A lone arginine stands out from a largely hydrophobic, mostly helical patch on the target, a bacterial dolichyl-phosphate beta-glucosyltransferase. A 76-residue minibinder lays two helices across this patch. All structures and outcomes here are computed, and none has been checked by experiment.

Target sequence: MKQTPFLSVIIPAYNEEKRLPPALMRIAHFLRTQPYPAEVLVVENGSTDGTAQVVRHFCAQELRPEDPFTVQLLHSEKGKGNAVKTGVMAARGEYLLISDTDLAVPIEEVSKFLPPALPARNYGIAIASREIPGAVRHGEPVYRHVMGRVFNLLVRLLAVPGIQDTQCGFKCFSREAARQIFPLQRISGWGFDVELLYIALHHGIPIVEIPVNWHYGEDSRVSPIRDTINMLSELLEIRRNGRAGLYDRAPVPPVTDELPAA

Starting binder: MSHKERVQAAANRLKRALRAEFERALRRLTRKSLRKIAEDGINVGKRLRELAANVDMVKRMFDEFLIAVAILADSL

Predicted structure:
């Protein structure tokens, strides 16, 4: 008996040996209570610590035979965009969730992104939003929020107008939308999130912002000038690619052309 | 108007829009923080000093962000 998953949880991971074990436990506890089959795809992308090892250990020690989900370790070229694309291309779920290892958006929030809470009709991409009414930010320092708003304005002015929070990493795609968008992805780094939304807007794929509970649990600093320049350069690259017609074609794979097993 | 002048004019419009959003967001979120400090009523002096330090830090971060915008504009 082969379970066809309803939900695929794709987790890009780079040097996450410390954050992955508690994240996988929380995801497993959540999925055990859900009425649908699922899969978890952890995609490490060039890690130099024990990231792959902790995933293998979790699979050997914490999974149960009766679990309605699987956990799989995949490998991609270095880059969060490469890891996400690898996971999406391997995923078999009807809905594909990208989630970060820190679970700043709790996995339980995914229920807001799925039928019946979010109807399947007119669904292309549902993205978590920290900026719209109903969203709650837990513990975020003022300075991080202010600069986040400035950066979101820059992204809206250059690439994706009409979206209040482009940078939250918790995004859910219908399989149909993913099949249209991800073959066109060209950015391997952090700008890939904006690229995915740009492609979706270019093709008229519906994007819905969902207000979430968001937890600041990582003591991160604002990126240095060099990292900011790199991100801005990726935004301009996305615009150039759009003008050059590189996002115009979204091949629709044949219905019988399923992704091969990893 | 030359290409270089057009790029600079566009960059200046972008910088003004970013500064307006920065000042709006800083004002709104600072007011929210002050309201929370007043409501809690605990460690008010310390928390006000921390807020002031955080405001100074974010202003420096914004200035660095505008430098990045200028560097990129010069590359066009």
């Amino acid at each position: 008996m082969k379970q066809t998953p309803f939900l695929s949880v794709i987790i890009p991971a780079y040097n996450e040996e410390k954050r992955l074990p508690p994240a996988l436990m929380r995801i497993a506890h959540f999925l055990r209570t859900q009425p649908y089959p699922a899969e978890v795809l952890v995609v490490e992308n060039g890690s130099t610590d024990g990231t792959a090892q902790v995933v293998r250990h979790f699979c050997a020690q914490e999974l149960r035979p009766e679990d309605p989900f699987t956990v799989q370790l995949l490998h991609s070229e270095k880059g969060k965009g490469n890891a996400v694309k690898t996971g999406v291309m391997a995923a078999r779920g009807e809905y594909l969730l990208i989630s970060d290892t820190d679970l700043a958006v709790p996995i339980e929030e995914v229920s807001k992104f799925l039928p019946p809470a979010l109807p399947a009709r007119n669904y292309g991409i549902a993205i978590a939003s920290r900026e719209i009414p109903g969203a709650v930010r837990h513990g975020e320092p003022v300075y991080r929020h202010v600069m986040g708003r400035v950066f979101n304005l820059l992204v809206r002015l250059l690439a994706v107008p009409g979206i209040q929070d482009t940078q939250c990493g918790f995004k859910c795609f219908s399989r149909e939308a993913a099949r249209q968008i991800f073959p066109l992805q060209r950015i391997s780094g952090w700008g890939f999130d904006v690229e995915l939304l740009y492609i979706a807007l270019h093709h008229g794929i519906p994007i819905v912002e969902i207000p979430v509970n968001w937890h600041y649990g990582e003591d991160s600093r604002v990126s240095p000038i060099r990292d900011t320049i790199n991100m801005l350069s990726e935004l301009l690259e996305i615009r150039r690619n759009g003008r050059a017609g590189l996002y115009d074609r979204a091949p629709v794979p044949p219905v019988t052309d399923e992704l091969p097993a990893a | 108007m030359s290409h270089k002048e057009r790029v600079q004019a566009a960059a200046n419009r972008l910088k003004r829009a970013l500064r307006a959003e920065f000042e709006r967001a800083l004002r709104r979120l600072t007011r929210k923080s002050l309201r929370k400090i007043a409501e809690d009523g605990i460690n008010v002096g310390k928390r006000l000093r921390e807020l002031a330090a955080n405001v100074d830090m974010v202003k420096r971060m914004f200035d660095e962000f505008l430098i990045a915008v200028a560097i990129l504009a010069d590359s066009l």

Every mutation is in the binder, and residues numbered above 76 belong to the target. Each round is compared with the baseline, the best design up to that point.

## Round 1

Suppose p.Leu72Val is introduced. What happens to binding?

Result: It is predicted to improve greatly. On the binder's second helix, Leu72 rests against target Leu232 and Leu236, whereas valine meets Ile229 and Leu232. The shorter, branched side chain may fit this hydrophobic spot more comfortably. The mutation joins the baseline.

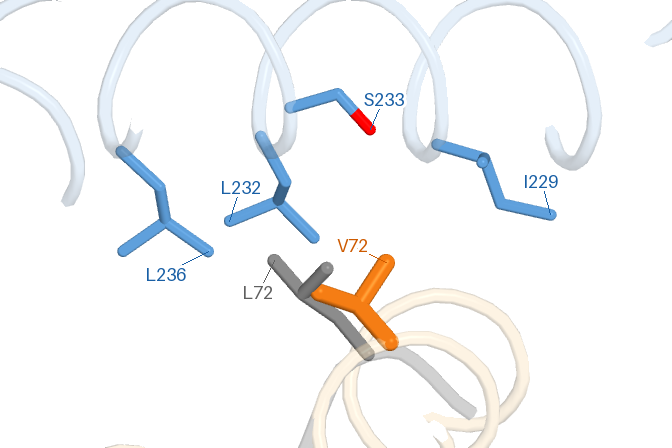
Mutation p.Leu72Val, with the old side chain gray, the new one orange, and target Ile229, Leu232, Ser233 and Leu236 blue. Throughout, dashed lines are the polar contacts of just the one model drawn; only those that persist from model to model count as bonds in the text.

## Round 2

In what direction, if any, does p.Leu29Ile move binding?

Result: Predicted binding stays about level. This first-helix position keeps target Val142 and Val146 and adds Tyr143. That tyrosine also gains binder Leu26, Leu51 and Val55 but loses Met61, apparently a reshuffle without net benefit. The baseline stands.

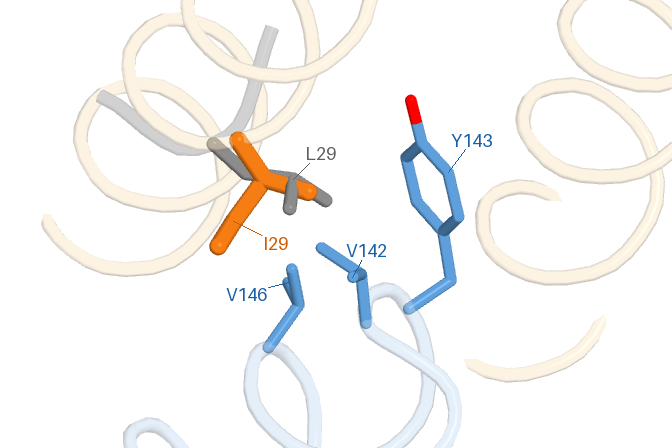
Mutation p.Leu29Ile with target Val142, Tyr143 and Val146.

## Round 3

Could you assess whether p.Leu26Phe makes a better or a worse binder?

Result: Neither; it is predicted to be comparable. Both side chains only graze target Val146 from the first helix, so the ring seems to find nothing extra to cover. Leu26 stays.

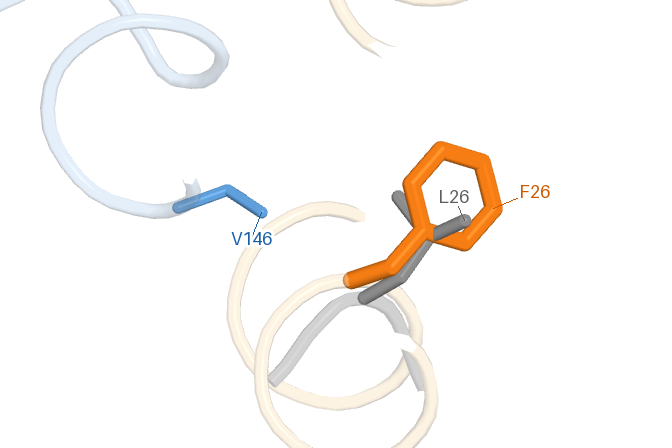
Mutation p.Leu26Phe with target Val146.

## Round 4

Suppose p.Glu21Gln and p.Phe62Trp arrive together. What happens to binding?

Result: It is expected to weaken sharply. In the baseline, first-helix Glu21 forms a salt bridge with target Arg149 and touches Leu153, while second-helix Phe62 lies against Met147 and Val150. The variant cannot be placed reliably on the target. Lost charge, added bulk or both could be responsible, and neither mutation is kept.

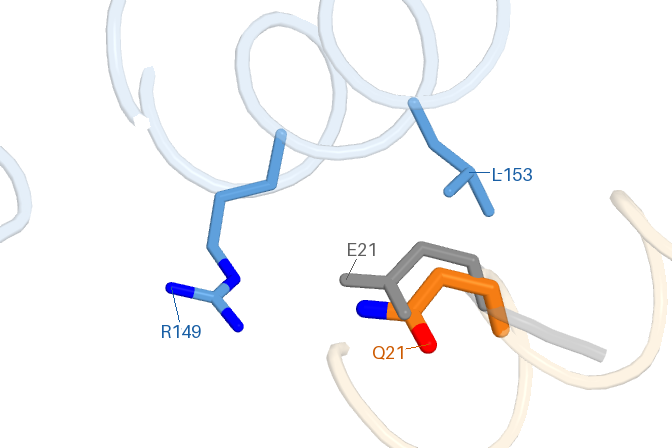
Mutation p.Glu21Gln with target Arg149 and Leu153.

## Round 5

Which way, if any, does p.Ile71Glu move binding?

Result: Steeply downward, in the prediction. Second-helix Ile71 sits against target Ile229, which glutamate hardly reaches, and binder Met61 also loses Tyr143. A carboxylate is probably a poor partner for this nonpolar surface. Ile71 stays.

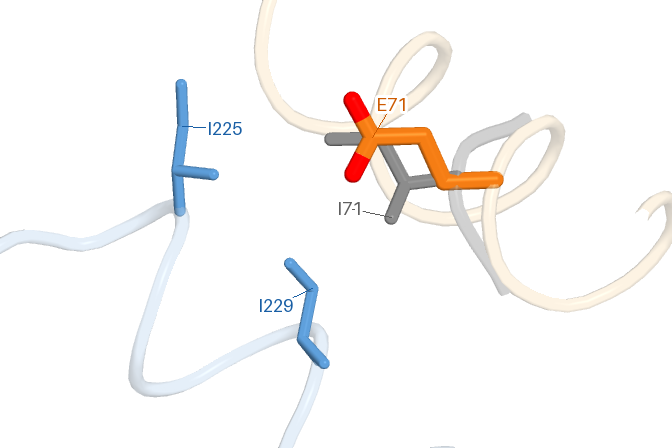
Mutation p.Ile71Glu with target Ile225 and Ile229.

## Round 6

Do p.Phe65Met and p.Ala68Gly together make a better or a worse binder?

Result: A better binder, as modelled. On the second helix, Met65 keeps the ring's contacts with target Met147, Val150, Leu154 and Thr228 and adds Phe151. Ala68 rests on Thr228, whereas glycine only skims Ile225, Thr228 and Ile229.

Elsewhere, binder Glu21 gains Val150, and Met61 and Glu64 gain Pro224, while Leu14 loses Leu157 and Phe62 loses Met147. Less bulk may let the helix settle differently, but neither mutation can be credited alone. Both enter the baseline.

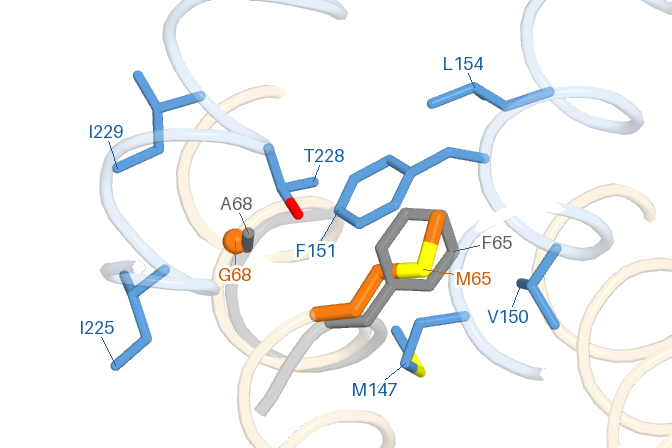
Mutations p.Phe65Met and p.Ala68Gly with target Met147, Val150, Phe151, Leu154, Ile225, Thr228 and Ile229.

## Round 7

Suppose the binder carries p.Glu64Met. How does binding respond?

Result: It is predicted to weaken greatly. Both side chains reach from the second helix to target Pro224 and Ile225, so the contacts do not explain the drop. Glu64 stays.

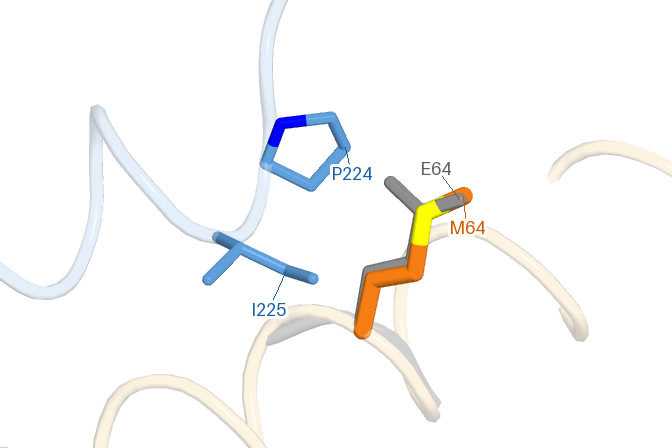
Mutation p.Glu64Met with target Pro224 and Ile225.

## Round 8

In what direction, if any, do p.Glu21Trp and p.Glu64Phe move binding?

Result: Far downward, by computation. Large aromatics replace the glutamate paired with target Arg149 and the one beside Pro224 and Ile225. Tryptophan cannot form the salt bridge, but no trustworthy arrangement of the complex emerges, and each mutation's share is unknown. Neither is carried forward.

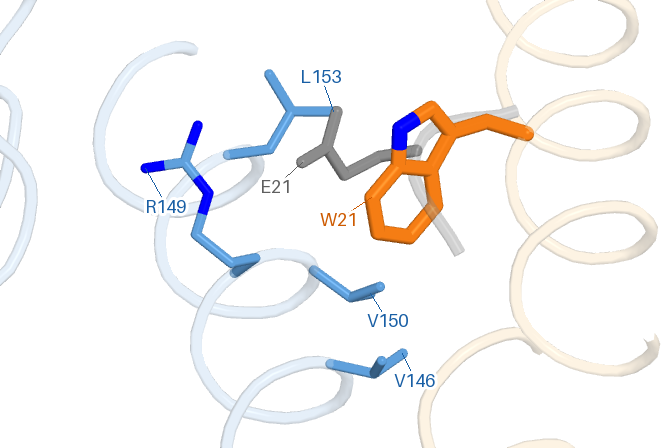
Mutation p.Glu21Trp with target Val146, Arg149, Val150 and Leu153.

## Round 9

Could you judge whether p.Ser33Leu gives a better or a worse binder?

Result: A worse one, according to the prediction. First-helix Ser33 just brushes target Val142, and leucine makes fuller contact with it. That looks chemically favorable, leaving the decline unexplained. Ser33 stays.

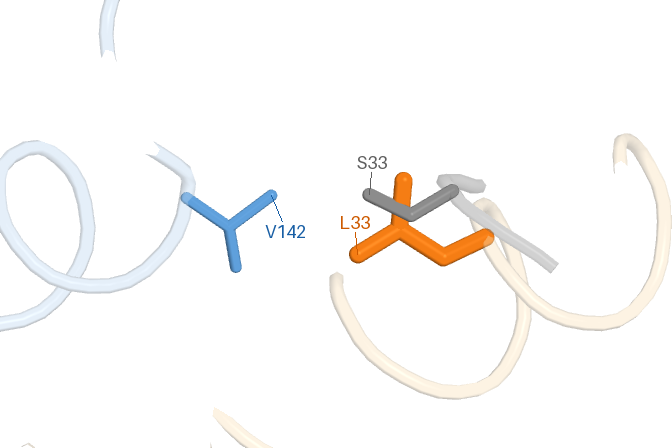
Mutation p.Ser33Leu with target Val142.

## Round 10

Suppose p.Met65Val is made. What becomes of binding?

Result: Little change is expected. Valine retains target Phe151 but gives up Met147, Val150, Leu154 and Thr228, and binder Glu21 loses Val150. Methionine's long reach therefore seems dispensable, although the baseline keeps it.

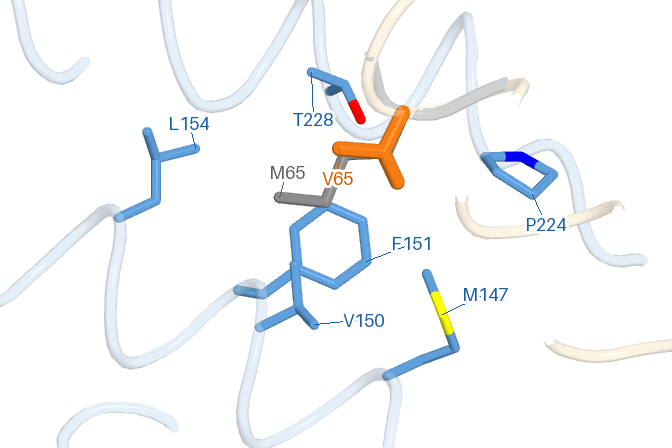
Mutation p.Met65Val with target Met147, Val150, Phe151, Leu154, Pro224 and Thr228.

## Round 11

Where, if anywhere, does p.Met61Gln shift binding?

Result: Modelled binding stays roughly put. This second-helix position keeps target Met147 and Pro224 but loses Tyr143, while binder Phe62 regains Met147. Glutamine is similar in length to methionine and may fill much the same space. Met61 stays.

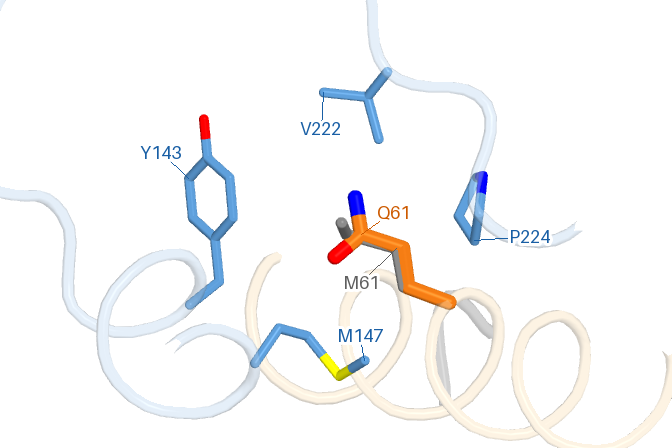
Mutation p.Met61Gln with target Tyr143, Met147, Val222 and Pro224.

## Round 12

Is the binder better or worse with p.Gly68Thr and p.Leu76Phe?

Result: Much worse, as predicted. In the baseline, Gly68 lies lightly against target Ile225, Thr228 and Ile229, and Leu76, at the binder's tail, touches Leu236. The variant has no dependable placement. Either larger side chain might crowd the interface, and both are set aside.

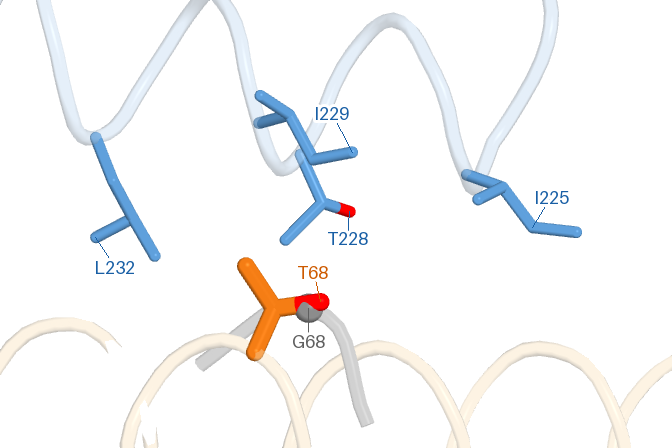
Mutation p.Gly68Thr with target Ile225, Thr228, Ile229 and Leu232.

## Round 13

Suppose p.Val58Ala goes into the binder. What happens to binding?

Result: It is expected to improve. Second-helix Val58 contacts target Tyr143, Val146 and Met147, while alanine keeps only Tyr143. One turn away, however, binder Asn54 now touches Val142 and forms hydrogen bonds to the backbone of Val142 and Tyr143. The smaller side chain plausibly lets this part of the helix approach more closely. Ala58 joins the baseline.

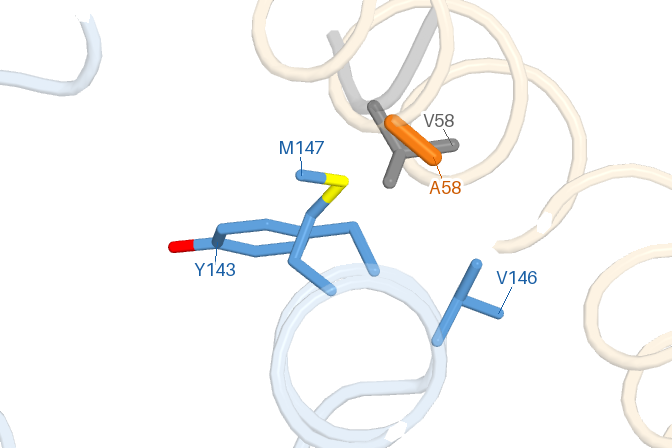
Mutation p.Val58Ala with target Tyr143, Val146 and Met147.

## Round 14

In what direction, if any, does p.Arg28Gln take binding?

Result: No real movement is predicted. First-helix Arg28 puts a positive charge near target Arg149, and glutamine replaces that pairing with a hydrogen bond. The contacts do not reveal why this brings no gain. Arg28 stays.

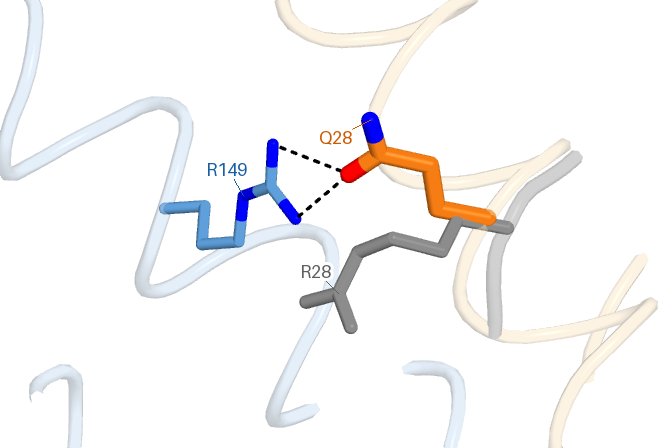
Mutation p.Arg28Gln with target Arg149.

## Round 15

Could you assess whether p.Met65Arg yields a better or a worse binder?

Result: A far worse binder, as computed. Arginine keeps target Met147 and Thr228, hydrogen bonding to the latter, but loses Val150, Phe151 and Leu154. Binder Glu21 also loses Val150. Since valine sheds contacts here with little effect, the likelier cost is a charge in hydrophobic surroundings. Met65 stays.

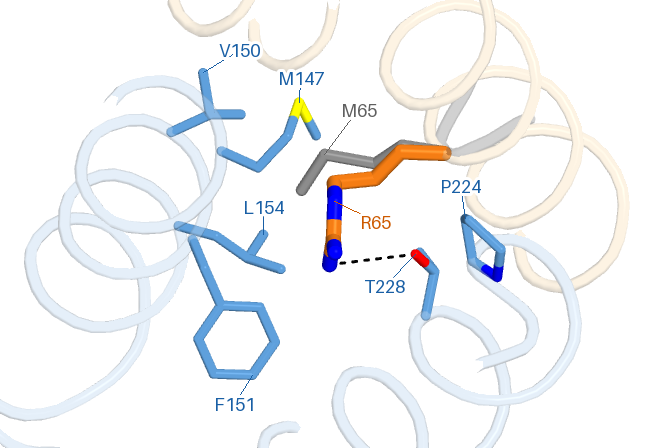
Mutation p.Met65Arg with target Met147, Val150, Phe151, Leu154, Pro224 and Thr228.

## Round 16

Suppose p.Asn54Val is introduced. How does binding fare?

Result: It is predicted to weaken severely. Second-helix Asn54 nestles against target Val142 and Tyr143 and hydrogen bonds to their backbone, which valine's side chain cannot do. Losing those bonds is a plausible cause, though the variant's position on the target is too uncertain to confirm it. Asn54 stays.

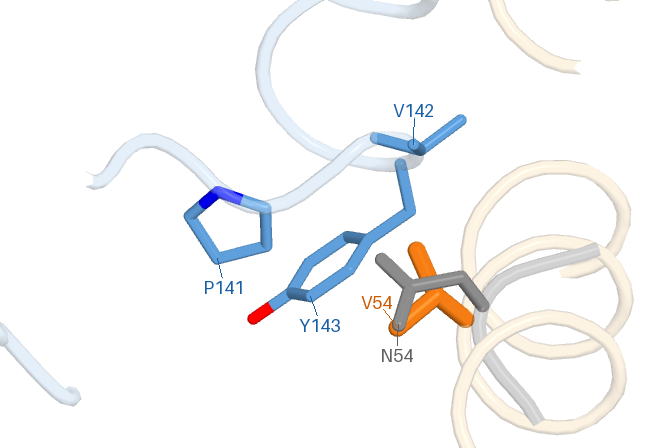
Mutation p.Asn54Val, laid onto the baseline's pose, with target Pro141, Val142 and Tyr143.

## What does this target want?

The best design carries p.Val58Ala, p.Phe65Met, p.Ala68Gly and p.Leu72Val. It ranks far above the start in predicted binding, and its interface is modelled with confidence.

Final binder: MSHKERVQAAANRLKRALRAEFERALRRLTRKSLRKIAEDGINVGKRLRELAANVDMAKRMFDEMLIGVAIVADSL

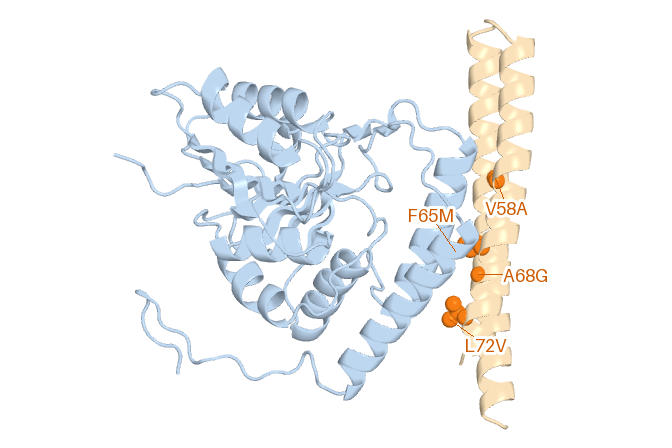
The whole final complex, with the target pale blue, the binder pale orange and side chains that differ from the start as orange spheres.

The predictions favor a hydrophobic face with a few specific polar partners. Binder Leu14, Leu18, Phe22, Phe62 and Met65 cover the target helix from Val146 to Leu154, while Ile71 and Val72 meet the region around Ile229 and Leu232. Position 65 does well with a nonpolar side chain, either methionine or valine. Smaller residues are favored at 58 and 72, as is Gly68 when paired with Met65.

Among polar residues, the predictions support keeping Asn54 for the target's backbone and Glu64 beside Pro224 and Ile225. Glu21 probably belongs opposite Arg149, although it is never changed alone. They argue against arginine at 65, glutamate at 71, and the hydrophobic replacements tried at 33, 54 and 64. Extra contacts alone are a poor guide to better predicted binding at this site.